Researcher: This site mixes exposed backbone and charged side chains with hydrophobic patches, so a binder must replace water with polar partners while covering the greasy parts. The target is a DUF4325 domain-containing protein from Eubacteriales.

Its sequence is: MENRIELSFKNTISRLAGNSFGKDIYEKQAKDKIDFNGINIIVIPDTIEDIAISFVQGFISEILEKCDLNSFSEHFKIEGNKKVVEKFKKSIYF

The starting minibinder, of 66 residues, is: NELLEIIKKAYDSLVDLEDKLAAYYKAQGGTKEDMFGGTSELEFAFSAVFKAEDFLLSLYIEIENQ

Here is the predicted structure of the unmutated complex.
């Protein structure tokens, strides 16, 4: 079963950066919605034009304590514009 | 607000710098493990960029809410 986790941000934010910011978004918007036995789809809104390594690393830090990189790809998918999805994926396997 | 504009511009530039530093570090044979535990000027710069992004975003939001 696919579980959609839609992230939301202030209208003025178009680039996601900051390690603490990434951790905060995970804690407040994703942690309680994740099902580690299913497929979780992280949905990044189209208003976000870019994403930094710092944000991604902060966001996934707690997830990676519970699963390794192979398990991550089995349980998590990223949706968003092409650039953001590509950079998110690169930032995971950095 | 001129200050807000400058802060946002700096934040956006840090995102670009982070990408360039990461690419340069990888080209030098650096690893993710060494990047956060190392003592080189490049590793210090990368760590400083991470911190600056958090501080500038926080400051931007604080001033914007005034």

Modeller: All structures and outcomes here are computed, not measured.

Researcher: What does F50Y do in the binder's third helix?

Modeller: It ranks worse than the start, our baseline. Binder Phe50 rests against target Ile53 and Ser54. Tyrosine's hydroxyl may be costly to bury there, but the variant has no reliable pose to confirm that.

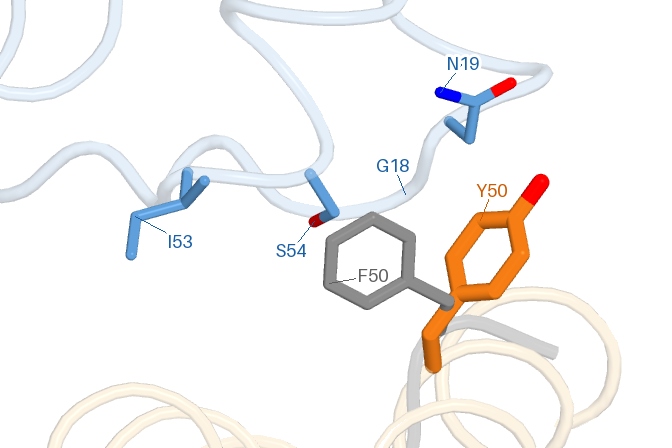
F50Y on the baseline pose near target Gly18, Asn19, Ile53 and Ser54, with the old side chain gray, the new orange and target residues blue. The close-ups each come from a single predicted structure, whose polar contacts are dashed; the description keeps to bonds found in a majority of the models.

Researcher: And L57F, in the same helix?

Modeller: It ranks about the same, so the baseline stays. Binder Leu57 touches target Phe21, whereas phenylalanine meets target Ile53, Lys90 and Phe94 in a shifted pose. Binder Tyr11 loses its hydrogen bonds to the target backbone, perhaps cancelling any gain.

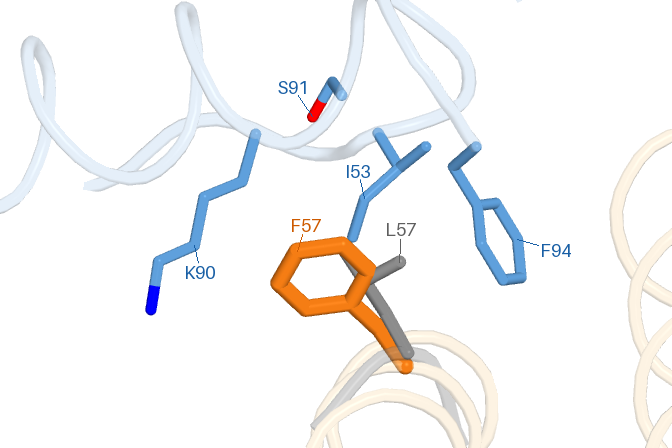
L57F in the new pose, with target Ile53, Lys90 and Phe94.

Researcher: What about E18D, F50W and E53D together?

Modeller: Predicted affinity is lower. Binder Glu18 and Glu53 hydrogen-bond to the target's backbone and its Ser54. Aspartates may fall short, and tryptophan may crowd Phe50's space, but the pose is uncertain and the effects inseparable.

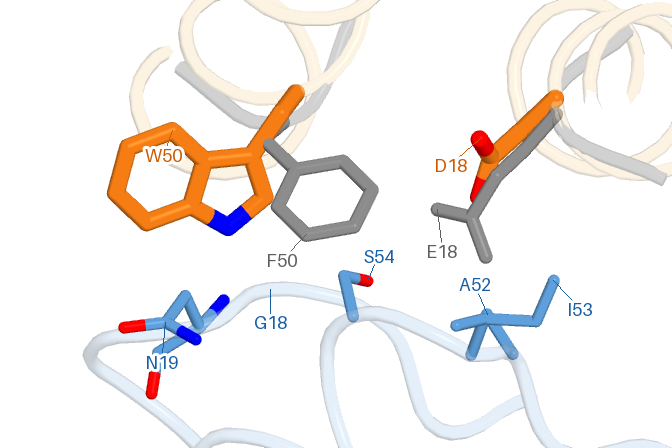
F50W and E18D on the baseline pose, near target Ile53 and Ser54.

Researcher: How does Y11W fare in the first helix?

Modeller: It is computed to be unfavorable. Binder Tyr11 packs against target Arg15 and Ala17 and hydrogen-bonds to their backbone. Tryptophan gives no dependable pose, plausibly because it is bulkier and lacks the hydroxyl.

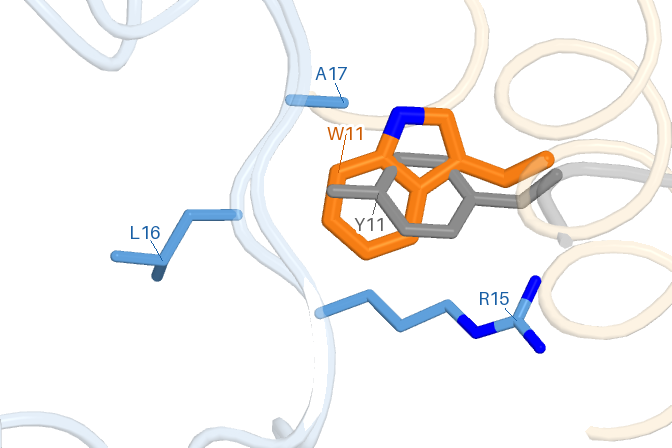
Y11W beside target Arg15, Leu16 and Ala17.

Researcher: And T31S, in a binder loop?

Modeller: It ranks worse. Thr31 has no persistent target contact and the variant cannot be placed confidently, so contacts do not explain this.

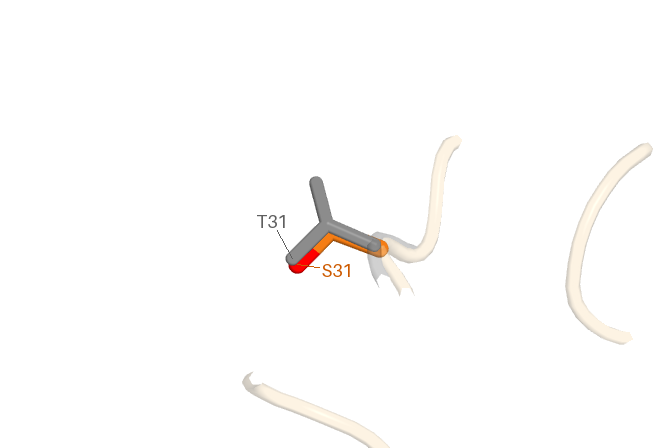
T31S, with no target residue close enough to draw.

Researcher: What does D12W do in the first helix?

Modeller: It is predicted to weaken binding. Binder Asp12 lies against target Arg15 and hydrogen-bonds to it through its own backbone. Tryptophan can stack on arginine, but may be too large here; its placement is unresolved.

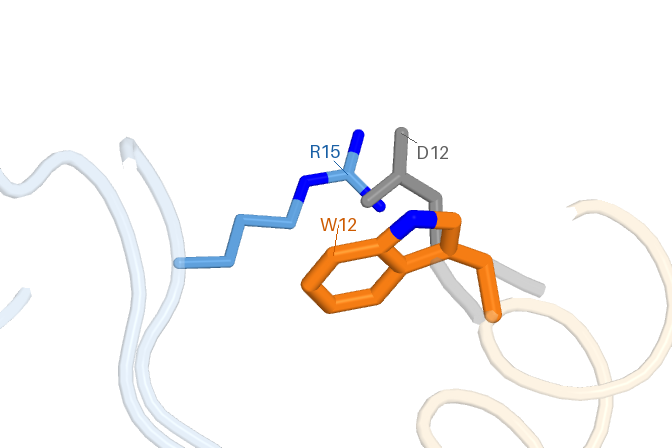
D12W beside target Arg15.

Researcher: What about L57I?

Modeller: It ranks far better and becomes the baseline. Binder Ile57 keeps the contact with target Phe21 and adds target Ile13. Branching nearer the backbone seems to suit this hydrophobic patch. Elsewhere, binder Tyr60 gains a hydrogen bond to target Thr12, while target Arg15 loses its backbone bond with binder Asp12 and its salt bridge with binder Asp16.

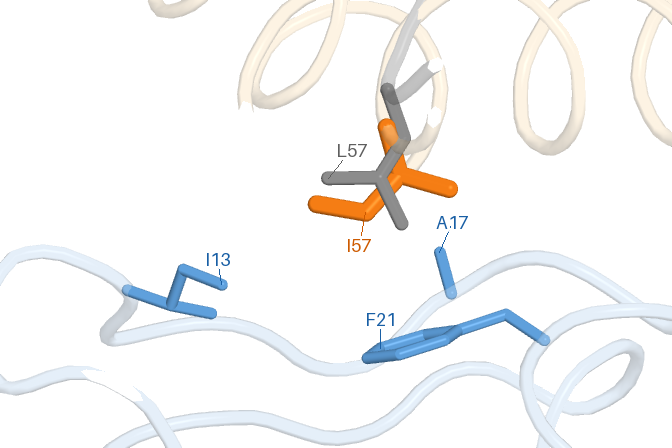
L57I with target Ile13, Ala17 and Phe21.

Researcher: With Ile57 in place, what about K8H, K32F and N65W?

Modeller: Predicted affinity is far lower. Binder Lys8 sits near target Arg15, binder Lys32 touches target Phe94, and binder Asn65 hydrogen-bonds to target Lys10. Rings may fit poorly where these flexible polar residues sit, but no trustworthy pose shows which matters.

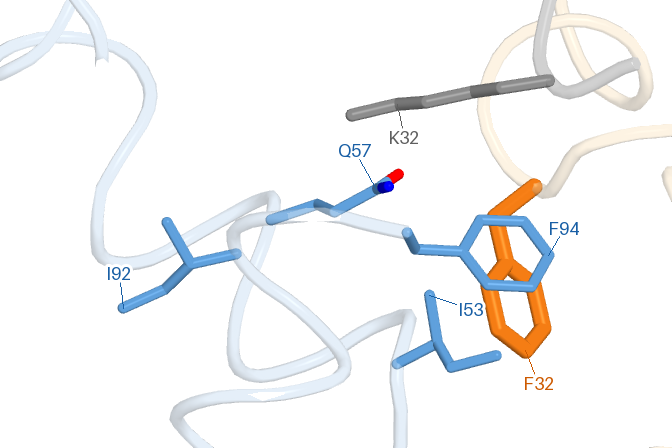
K32F on the baseline pose, near target Ile53, Gln57, Ile92 and Phe94.

Researcher: And N65D alone, near the binder's C-terminus?

Modeller: It is predicted to be harmless, ranking about level, and is not kept. The hydrogen bond to target Lys10 becomes a salt bridge, whose attraction may be offset by the cost of shedding water.

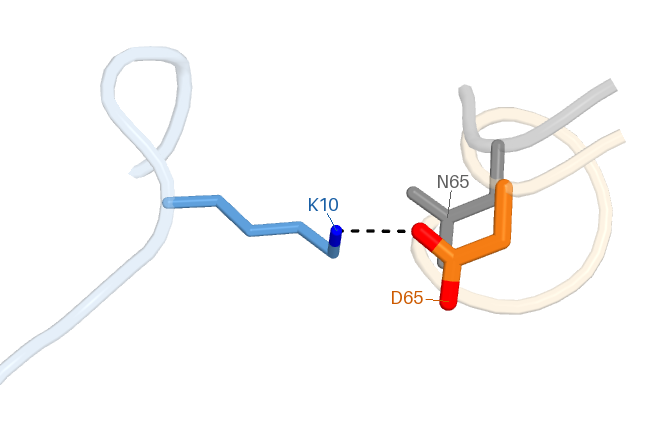
N65D beside target Lys10.

Researcher: How do E18Q, K32E and E64Y fare?

Modeller: They rank far worse, with no settled pose. Binder Glu18 hydrogen-bonds to target Ser54 and the Ile53 backbone, where neutral glutamine may be a poorer acceptor. The other mutations reverse a charge beside target Phe94 and replace a hydrogen-bond partner of target Thr12. Any could contribute.

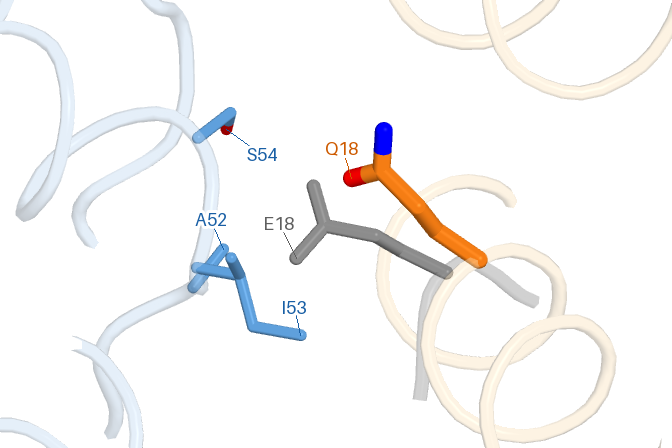
E18Q on the baseline pose, with target Ala52, Ile53 and Ser54.

Researcher: What of M35F, E43A and I61E?

Modeller: The set is predicted to be very harmful. Binder Met35 touches target Phe94, binder Ile61 covers target Ile13 and Phe21, and binder Glu43 has no lasting contact. A charge at position 61 could be costly against that greasy patch, but it is not isolated and the new geometry is uncertain.

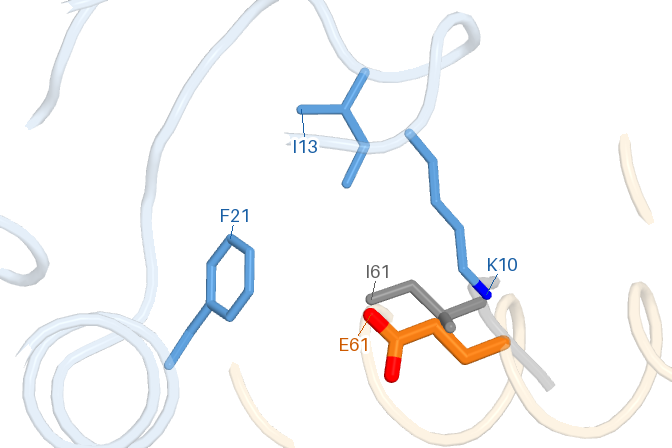
I61E near target Lys10, Ile13 and Phe21.

Researcher: And E18K, D19N and E53A?

Modeller: They are computed to be unfavorable. Binder Glu18 and Glu53 give up their hydrogen bonds to target Ser54, and binder Asp19 its salt bridge to target Lys87. The binder docks differently, its Lys18 and Ala53 meeting target Phe94 and its Asn19 holding nothing steadily. Together, the acids probably help set the orientation.

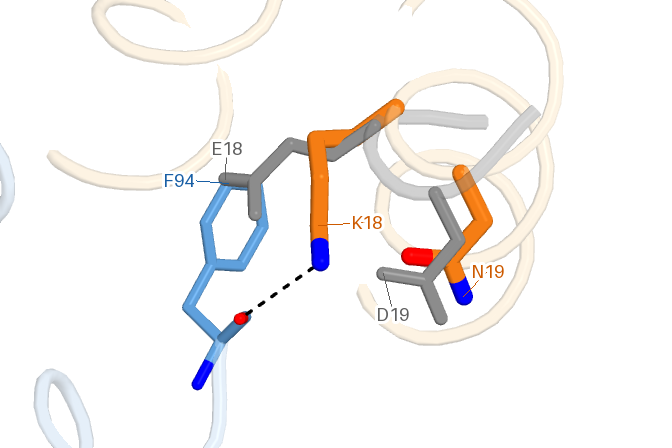
E18K and D19N in the new pose, with target Phe94.

Researcher: What about E53T, D54E and I57M in the third helix?

Modeller: This variant ranks far worse and has no reliable placement. Binder Asp54 hydrogen-bonds to the backbone of target Asn19, Ser20 and Phe21, which the longer glutamate might overshoot. Threonine may not reach target Ser54, and methionine may fit target Ile13 and Phe21 less snugly.

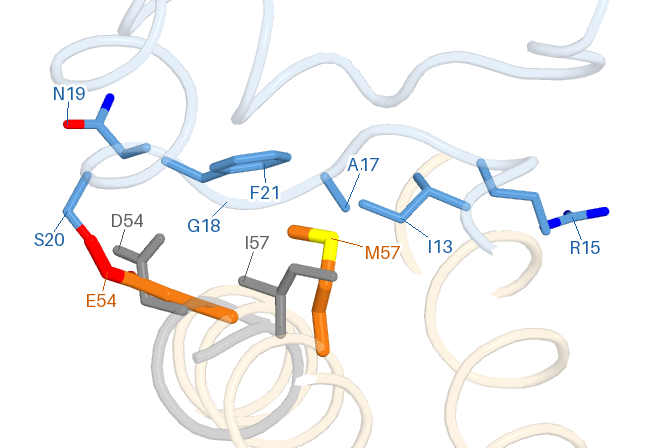
D54E and I57M near target Ile13, Asn19, Ser20 and Phe21.

Researcher: What does K8D do in the first helix?

Modeller: It is predicted to weaken binding greatly. Binder Lys8 lies near the similarly charged target Arg15, so an acid looks attractive, yet no convincing pose emerges. The contacts do not explain this; aspartate's low helix propensity is one possibility.

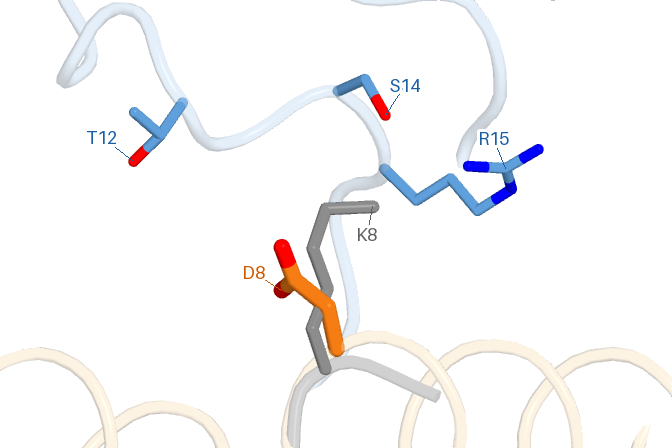
K8D on the baseline pose, near target Thr12, Ser14 and Arg15.

Researcher: And D12Y, E53Q and Y60H?

Modeller: Predicted affinity drops sharply. In the baseline, binder Asp12 forms a salt bridge with target Arg15, while binder Glu53 and Tyr60 hydrogen-bond to target Ser54 and Thr12, respectively. Removing the charges and shortening the ring could disturb these links, though the new contacts are unresolved.

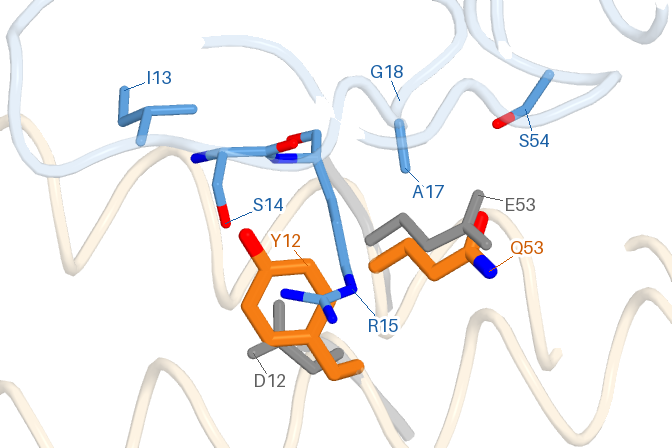
E53Q and D12Y on the baseline pose, near target Arg15, Ala17 and Ser54.

Researcher: How about K20E, F44K and N65D?

Modeller: They are predicted to strengthen binding greatly, and all join the baseline. Binder Asp65 forms a salt bridge with target Lys10, while binder positions 20 and 44, in the first and third helices, make no steady target contact before or after. Binder Asp16 regains its bridge to target Arg15, and binder Lys32 reaches target Ile53 and the Ser91 backbone, although some packing by binder Ala22 and Phe50 is lost.

Since N65D alone is neutral, one or both companions probably matter, perhaps by stabilizing the binder or making its surface more polar.

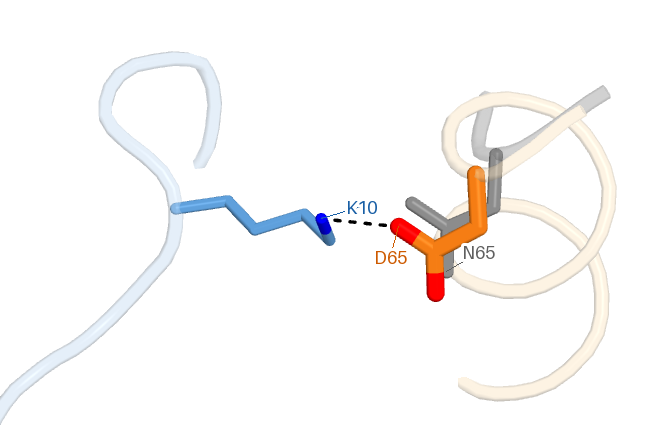
N65D with target Lys10.

Researcher: What do D54S, S58K and I61M do on that baseline?

Modeller: They rank far worse. Binder Ser54 keeps the aspartate's hydrogen bonds, binder Met61 adds target Phe21, and binder Lys58, at a previously idle position, bonds to target Ser20 and Asp24. Binder Glu18 and Lys32 lose packing against target Ile53, and Lys32 its bond to target Gln57, but the contacts hardly explain so large a drop. Neutral serine may hold the backbone less well than aspartate.

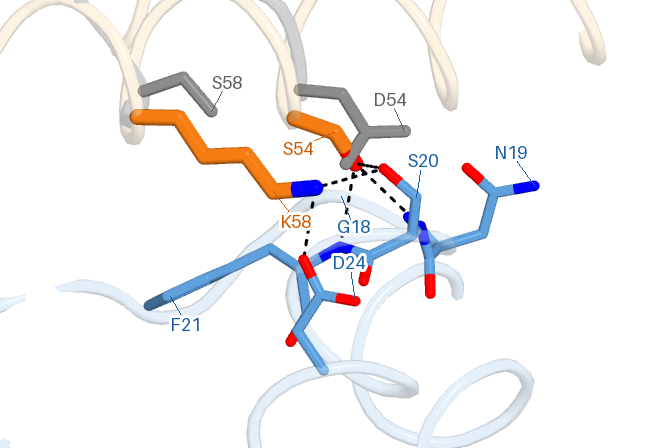
D54S and S58K with target Asn19, Ser20, Phe21 and Asp24.

Researcher: Which design ranks best overall?

Modeller: The one carrying K20E, F44K, L57I and N65D, which ranks far better than the start and has a confidently predicted interface.

Its sequence is: NELLEIIKKAYDSLVDLEDELAAYYKAQGGTKEDMFGGTSELEKAFSAVFKAEDFLISLYIEIEDQ

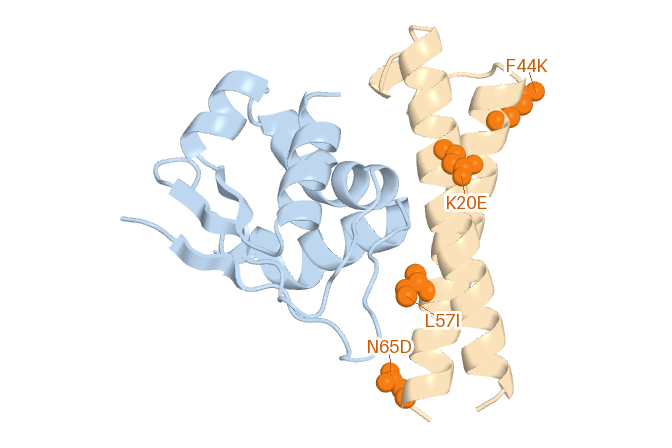
The final complex, target pale blue and binder pale orange, with side chains that differ from the start as orange spheres.

Researcher: What does this target want from a binder?

Modeller: The predictions favor isoleucine at binder position 57, against target Ile13 and Phe21, with hydrophobic Ile61 alongside. They also favor partners for the exposed target backbone: binder Tyr11, Glu18, Glu53 and Asp54, though the evidence for those acids comes from combined mutations.

Around this core, binder Asp12 and Asp16 pair with target Arg15, and binder Asp19 and Asp65 with target Lys87 and Lys10, respectively. Binder Lys32, Met35, Phe36 and Phe50 cover the region of target Ile53, Ser54 and Phe94. Away from the interface, binder Glu20 and Lys44 are favored in combination with Asp65.

The predictions argue against larger aromatics at binder positions 11, 12 and 50, aspartate at 8, serine at 31, and sets that resize or neutralize the central acids. Extra contacts alone do not ensure higher predicted affinity.